Sequence changes in a nanobody against an AraC family regulator

The surface covered by this binder is a shallow, mostly greasy patch formed by helices and the loops beside them, with two acidic side chains among the small hydrophobic ones. It belongs to an AraC family transcriptional regulator from Methylobacterium, one of a family of proteins that switch genes on or off by binding DNA. The sequence may be a single domain of it. The binder is a nanobody. Every structure and binding effect described here was computed, not measured, and could be wrong.

Target sequence: MSDYIWERRLLRAGHQLSNIEHGHLPIGTVAYSCGFSSQAHFSRRFKAHHGMTPSEFRQAALEVAR

Starting nanobody: QVQLVESGGGLVQAGGSLRLSCAASGIVSRIFFMGWYRQAPGKERELVAGILVTVGTIYYADSVKGRFTISRDNAKNTVYLQMNSLKPEDTAVYYCAARLRSPSSEHYWGQGTQVTVSS

In silico complex, binder last:
Amino acid sequence: MSDYIWERRLLRAGHQLSNIEHGHLPIGTVAYSCGFSSQAHFSRRFKAHHGMTPSEFRQAALEVAR
Amino acid sequence: QVQLVESGGGLVQAGGSLRLSCAASGIVSRIFFMGWYRQAPGKERELVAGILVTVGTIYYADSVKGRFTISRDNAKNTVYLQMNSLKPEDTAVYYCAARLRSPSSEHYWGQGTQVTVSS
């Protein structure tokens, strides 16, 4: 699978996690909605790409948006 | 350490426009968020508009949607707030703010710039 496809999935996940209306959704739900089959794999790829875990990213986004 | 330098405030008649600028310097590679908050006399500081640097998500307060636009010049680490159709209730001190990526939770604030909208 192309690295380009993974980069697009990780960008979509970042947009999902920064949506304050979705702040209560489980991380696994976001991972699956973005095409990942494993939350552990999602978290590793997300951190490598965005520099933060999915949970850290969402918490920071919710804090600045309030 | 991040330093934020604001400019562009002032006095304007209702219906007018202003453009605010905020330039970031220092450890800018760790910036997660840049945006504008405002505080009117007797009120709490509130988010006006902000942008998540890494993904481009933009937030606006409901009271400014359709009238204000935030944008960012990545090459200069500068955010702009274009304020159109200004109303007297937009009168406040406007603060530029930046937040760094985790694990740091550090927030940095500009000195504030006064925006006064007269009727």

Residues are numbered sequentially along each chain. On the target, L11, G14, H15 and S18 line one side of the site, M52 and F57 sit toward the middle, and A60, A61, V64 and A65 continue the greasy surface, with E56 and E63 supplying negative charge. In the starting model, the binder's CDR1 residue F32 lay over M52, F57, A60 and A61, while F33 touched V64. From CDR2, V55 reached L11, G14 and F57, T57 hydrogen-bonded to H15 and S18, and Y59 hydrogen-bonded to the backbone of S18 while resting on A65. From CDR3, R99 paired with E63, and R101 and S102 met M52. Two framework residues, Y37 and L47, reached V64 and A65. This was the first working design.

1. The first variant carried the mutation R99S, in CDR3. The predicted effect was negative, so the working design stood. The binder's R99 had formed a salt bridge with the target's E63 and lain against A60 and V64. S99 kept only a faint contact with V64, although the binder's L52 gained one with A61. The likely reason is that serine is too short and carries no charge to answer the glutamate.

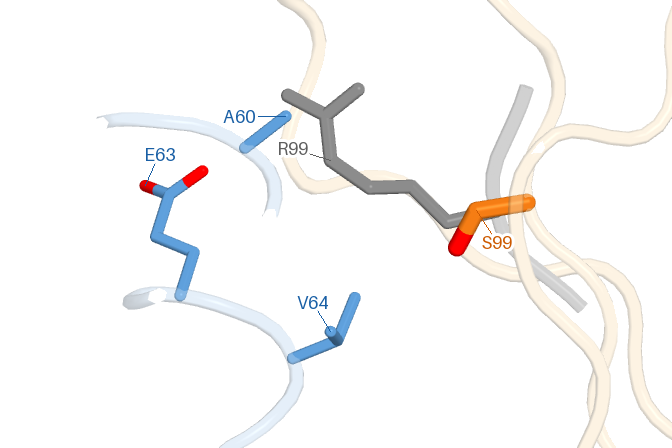
R99S in close-up, with the old side chain in gray, the new one in orange and the target's A60, E63 and V64 in blue. Each close-up shows one of several predicted models, with close polar atoms joined by dashes; the text follows the consensus of the predictions, so the two can differ.

2. Next came T54R and Y59T together, both in CDR2. The predicted effect was strongly negative, and neither mutation was kept. T54 had made only slight contact with the target's F57, whereas Y59 had bonded to the S18 backbone and covered A65. The model gave no reliable placement for the variant, so its contacts cannot explain the result, and the two mutations cannot be separated.

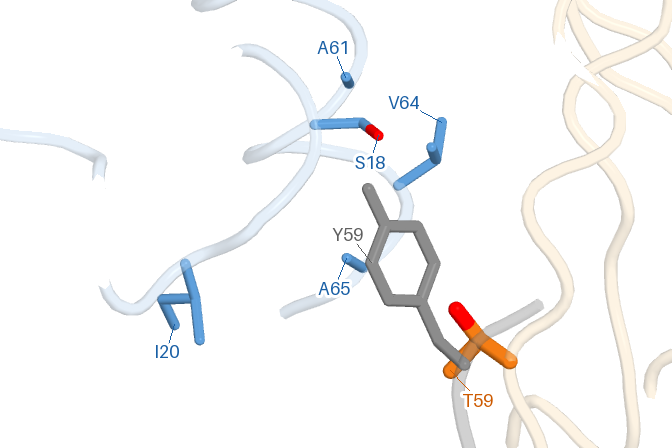
Y59T in close-up, with the target's S18, I20, A61, V64 and A65.

3. This variant combined three CDR3 mutations, R101K, P103R and S105K. The predicted effect was positive, and all three were carried into the working design. K101 still covered the target's M52, as R101 had. P103 and S105 had made no lasting contact, but R103 now lay against E56 and K105 formed a salt bridge with E63. The hydrogen bond from the binder's Y37 to the V64 backbone was lost. New positive charge beside two acidic residues probably helped, though the share due to each mutation is unknown.

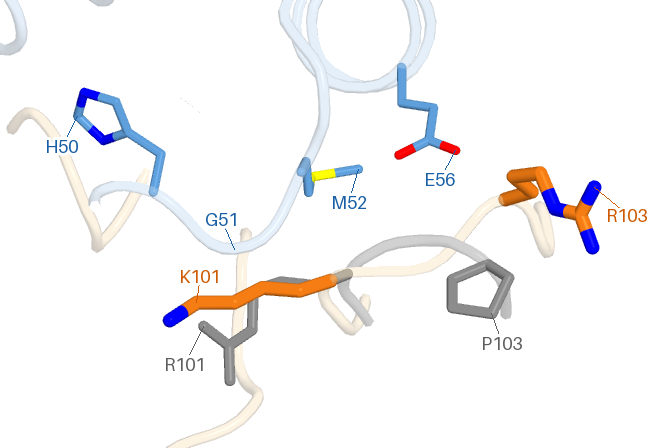
R101K and P103R in close-up, with the target's H50, G51, M52 and E56.

4. L52I followed, a single mutation in CDR2. The predicted effect was positive again, and I52 joined the working design. L52 had rested on the target's F57; I52 rested on A61 instead. Leucine and isoleucine are equally greasy and equal in size, so the gain perhaps came from the shape of the side chain.

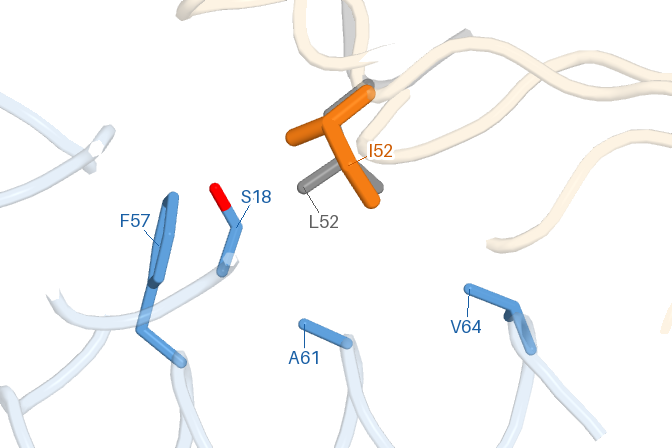
L52I in close-up, with the target's S18, F57, A61 and V64.

5. K101Y was then tested alone in CDR3. The predicted effect was strongly negative, and K101 was retained. Y101 actually touched more of the target, reaching F57 as well as M52. Elsewhere, however, F32 lost its contact with M52, and R103 lost its contact with E56. The bulky aromatic ring may have fitted at its neighbors' expense.

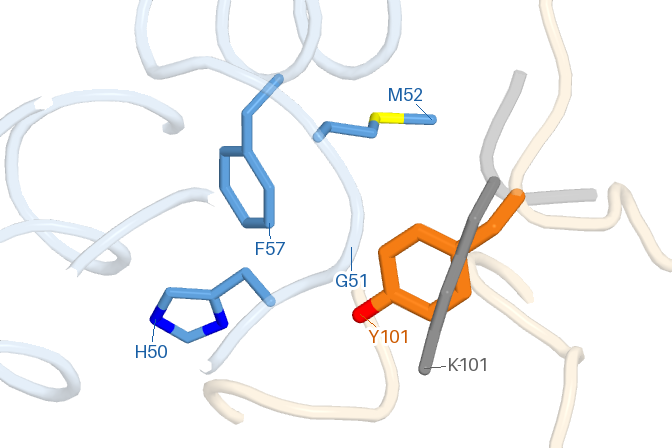
K101Y in close-up, with the target's H50, G51, M52 and F57.

6. S102T, one position along in CDR3, was the next mutation. The predicted effect was neutral, and S102 stayed. Both serine and threonine made only a glancing contact with the target's M52. They are small, polar and alike, which fits the lack of change.

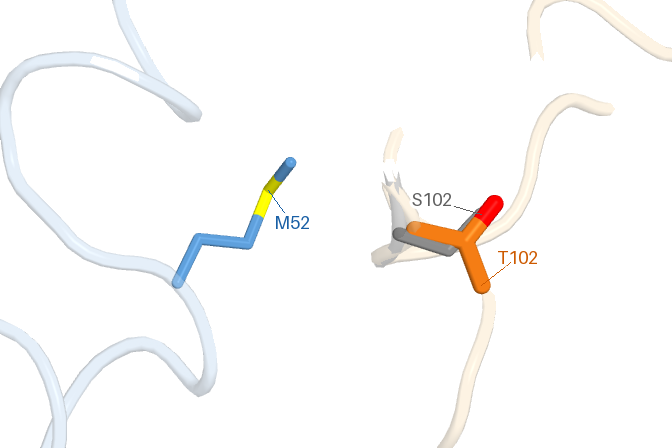
S102T in close-up, with the target's M52.

7. V55I in CDR2 was paired with K101V in CDR3. The predicted effect was strongly negative, and the working design was unchanged. I55 kept V55's contacts with the target's L11, G14 and F57, kept the hydrogen bond from its own backbone to H15, and also packed against H15. V101 touched G51 and M52, but R103 again lost E56. That loss may have mattered, since it also accompanied K101Y, but this pair does not show which mutation did the harm.

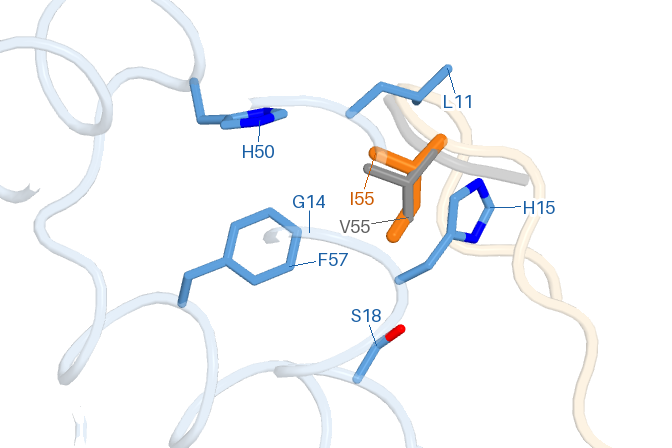
V55I in close-up, with the target's L11, G14, H15, S18, H50 and F57.

8. I52V and S102T were tried together. The predicted effect was neutral, and neither was adopted. V52 gave up I52's contact with the target's A61 for faint ones with S18 and F57, while T102 still only grazed M52. Valine is slightly smaller than isoleucine but just as greasy, which may be why the exchange cost little.

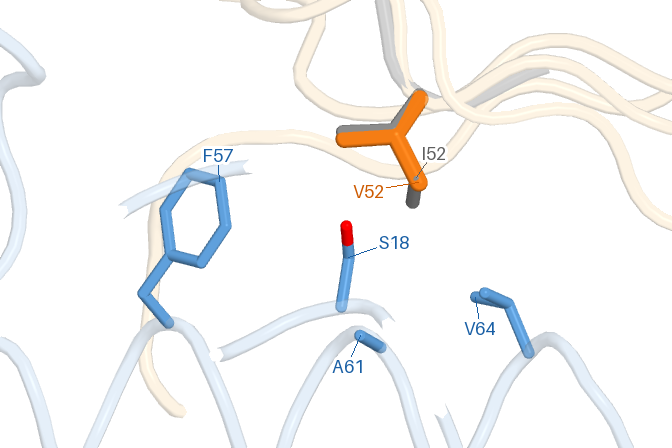
I52V in close-up, with the target's S18, F57, A61 and V64.

9. Three mutations came together here: F32Y in CDR1, with I52V and Y59N in CDR2. The predicted effect was strongly negative, and the working design stood. Y32 kept all of F32's contacts and added hydrogen bonds to the backbone of the target's F57 and A61. V52 rested on S18 and F57, and V55 gained H15. Against this, N59 made no lasting contact, so the S18 bond and the A65 packing disappeared, and R103 lost E56. Asparagine's small polar side chain is a poor stand-in for tyrosine's ring, a plausible but unproven cause.

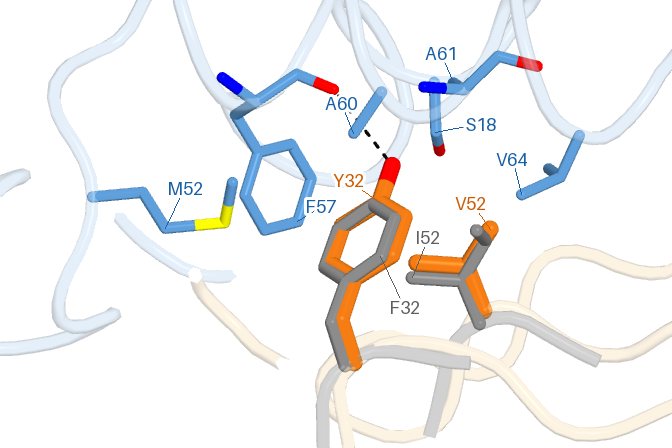
F32Y and I52V in close-up, with the target's S18, M52, F57, A60, A61 and V64.

10. Y59V was joined with R103H. The predicted effect was strongly negative, and both were dropped. H103 still lay against the target's E56 and even hydrogen-bonded to it. V59, by contrast, had no lasting contact, and R99 lost its packing on V64. Valine cannot form tyrosine's side-chain hydrogen bond, which may have contributed, but the pair leaves the blame unassigned.

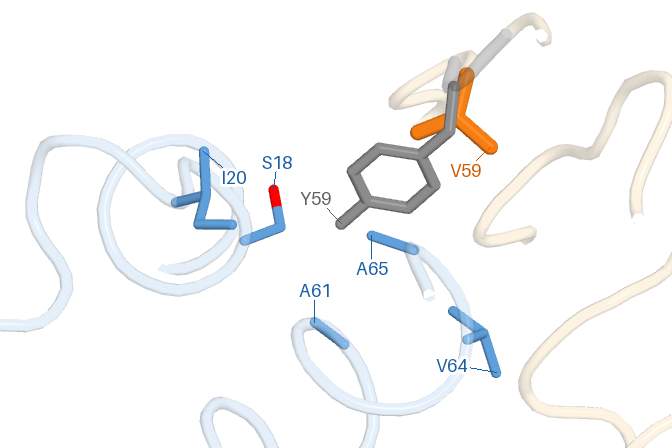
Y59V in close-up, with the target's S18, I20, A61, V64 and A65.

11. This variant held V55Y and T57P in CDR2 and K101R in CDR3. The predicted effect was strongly negative, and none was kept. In the working design, V55 filled a small space by the target's L11, G14 and F57, T57 hydrogen-bonded to S18, and K101 covered M52. The variant's modelled position was too uncertain to read. Proline's side chain cannot make T57's hydrogen bond, but whether that drove the result is unknown.

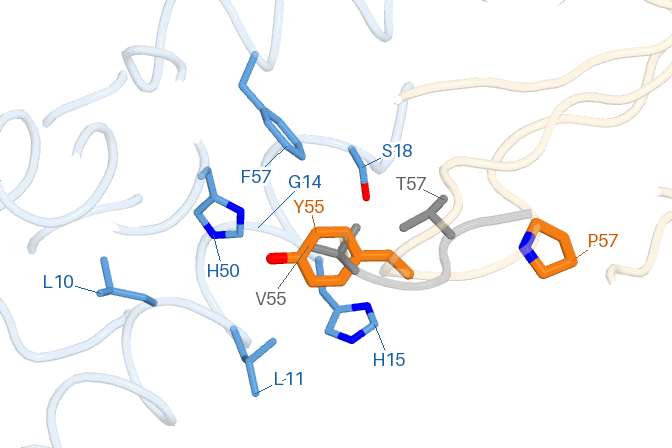
V55Y and T57P in close-up, with the target's L10, L11, G14, H15, S18, H50 and F57.

12. T54G in CDR2 was combined with H107L in CDR3. The predicted effect was positive, and both entered the working design. The contacts do not explain why. T54 had only brushed the target's L11, H50 and F57, and G54 kept just the touch on L11; H107 had grazed V64, and L107 made no lasting contact. Neither mutation can be credited on its own.

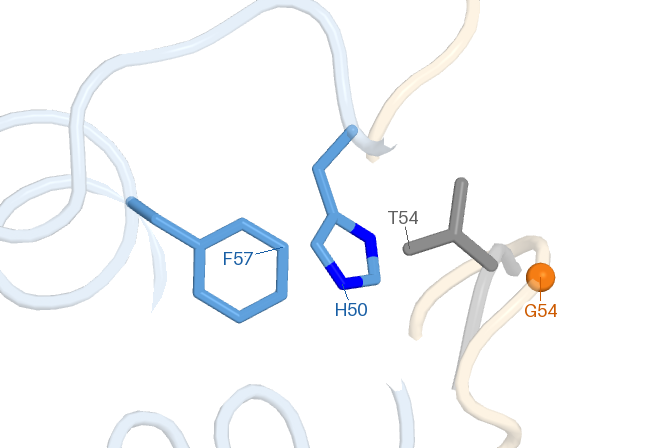
T54G in close-up, with the target's H50 and F57.

13. Y59S and K105G were tested together. The predicted effect was strongly negative, and the working design was kept. S59 lost both the bond to the target's S18 backbone and the packing on A65, while G105 only skimmed E63, where K105 had rested. Both replacements are much smaller, and G105 also lacks the positive charge, so either could have contributed.

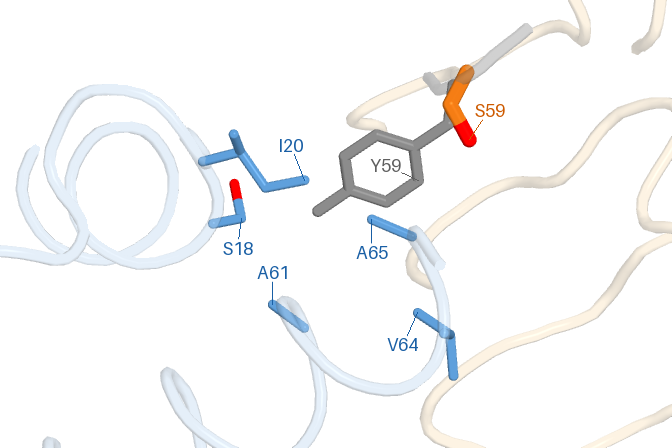
Y59S in close-up, with the target's S18, I20, A61, V64 and A65.

14. F33M in CDR1 came with Y59I in CDR2. The predicted effect was negative, though not strongly so, and neither was retained. M33 still touched the target's V64, and I59 packed on V64 and A65, but the hydrogen bond to S18 was gone. L47 also lost A65, and R99 lost V64. Isoleucine can supply greasy contact but not the hydrogen bond, which may be part of the shortfall.

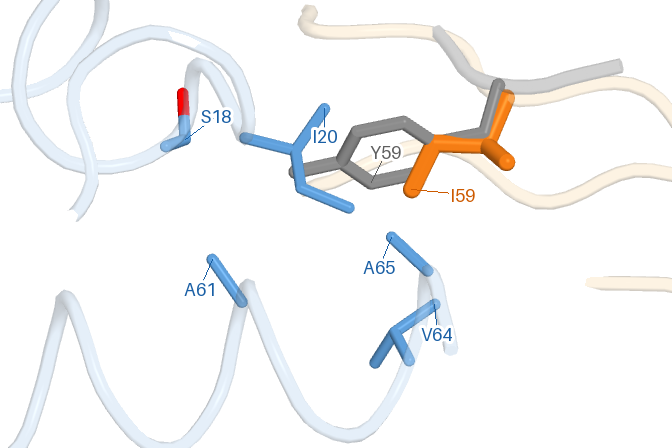
Y59I in close-up, with the target's S18, I20, A61, V64 and A65.

15. F33T was paired with Y59K. The predicted effect was strongly negative, and the working design stood. T33 still met the target's V64. K59 packed on A65 and R66 and bonded to the backbone of R66 instead of S18, while L47 and R99 lost the same contacts as in the previous variant. Placing a lysine beside an arginine brings like charges together, a possible penalty.

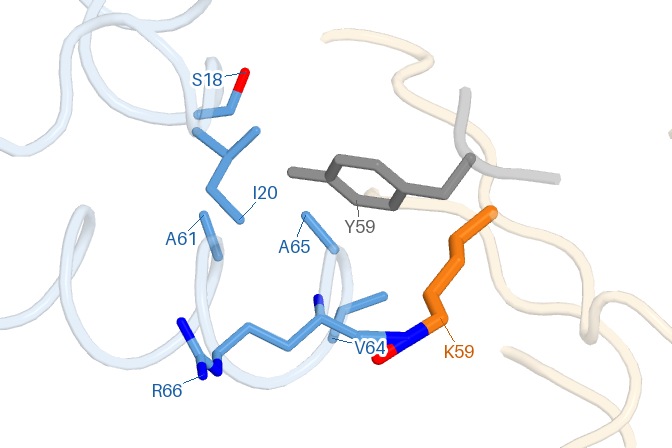
Y59K in close-up, with the target's S18, I20, A61, V64, A65 and R66.

16. The last variant combined F32L, I52T and R103Y. The predicted effect was strongly negative, and none was adopted. F32 had covered the target's M52, F57, A60 and A61, I52 had rested on A61, and R103 had formed a salt bridge with E56. With no dependable model of the variant, its new contacts are unknown. Tyrosine does lack arginine's positive charge, but the three mutations cannot be told apart.

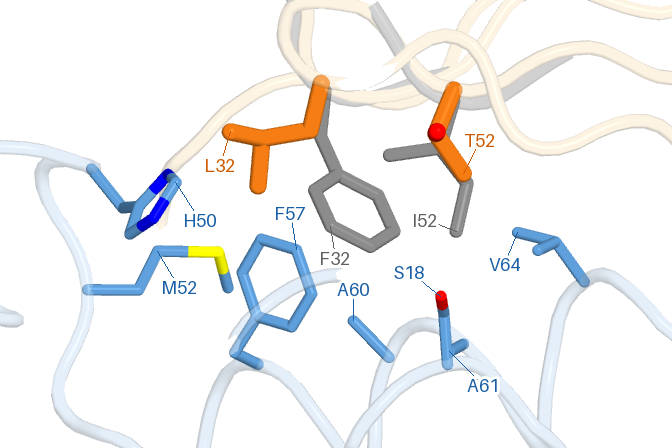
F32L and I52T in close-up, with the variant laid onto the earlier design's pose and the target's S18, H50, M52, F57, A60, A61 and V64.

The best design was therefore the one reached with T54G and H107L, which also carried R101K, P103R, S105K and L52I. Its predicted improvement over the starting design was large.

Final nanobody: QVQLVESGGGLVQAGGSLRLSCAASGIVSRIFFMGWYRQAPGKERELVAGIIVGVGTIYYADSVKGRFTISRDNAKNTVYLQMNSLKPEDTAVYYCAARLKSRSKELYWGQGTQVTVSS

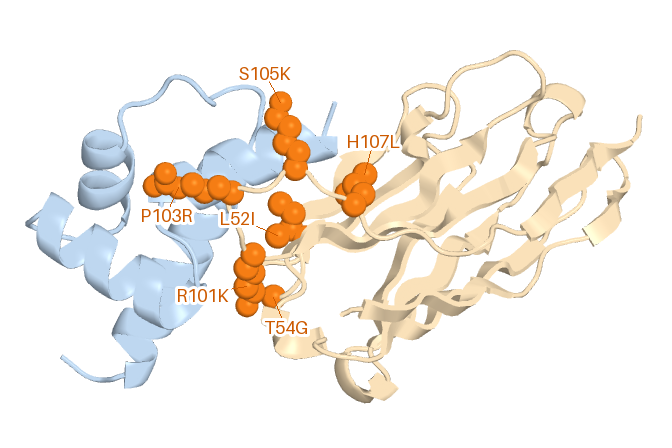
The whole final complex, with the target in pale blue, the binder in pale orange and the side chains that differ from the start as orange spheres.

For this target, the predictions favor a greasy center framed by positive charge. At the center, F32 covers M52, F57, A60 and A61, and the variants replacing it, always alongside other mutations, did poorly. Position 52 suits a branched greasy residue: isoleucine was predicted better than leucine, and valine, tested with S102T, about equal to isoleucine. V55 fits beside G14 and F57, and the larger residues tried there appeared only in losing combinations.

At the acidic edge, R99 facing E63 has the clearest support, because its loss was tested alone. R103 near E56 and K105 near E63 arrived in a winning trio, so their separate value is less certain. K101 is best left in place: tyrosine alone was predicted to be strongly harmful, and valine and arginine fared badly in company.

Y59 looks like an anchor, joining a side-chain hydrogen bond to the S18 backbone with packing on A65. All six replacements came in losing variants, though never alone; isoleucine, which kept the greasy contact, was in the mildest loss. The predictions therefore advise against trimming Y59, removing positive charge near the glutamates, or judging a mutation by its own new contacts while its neighbors lose theirs.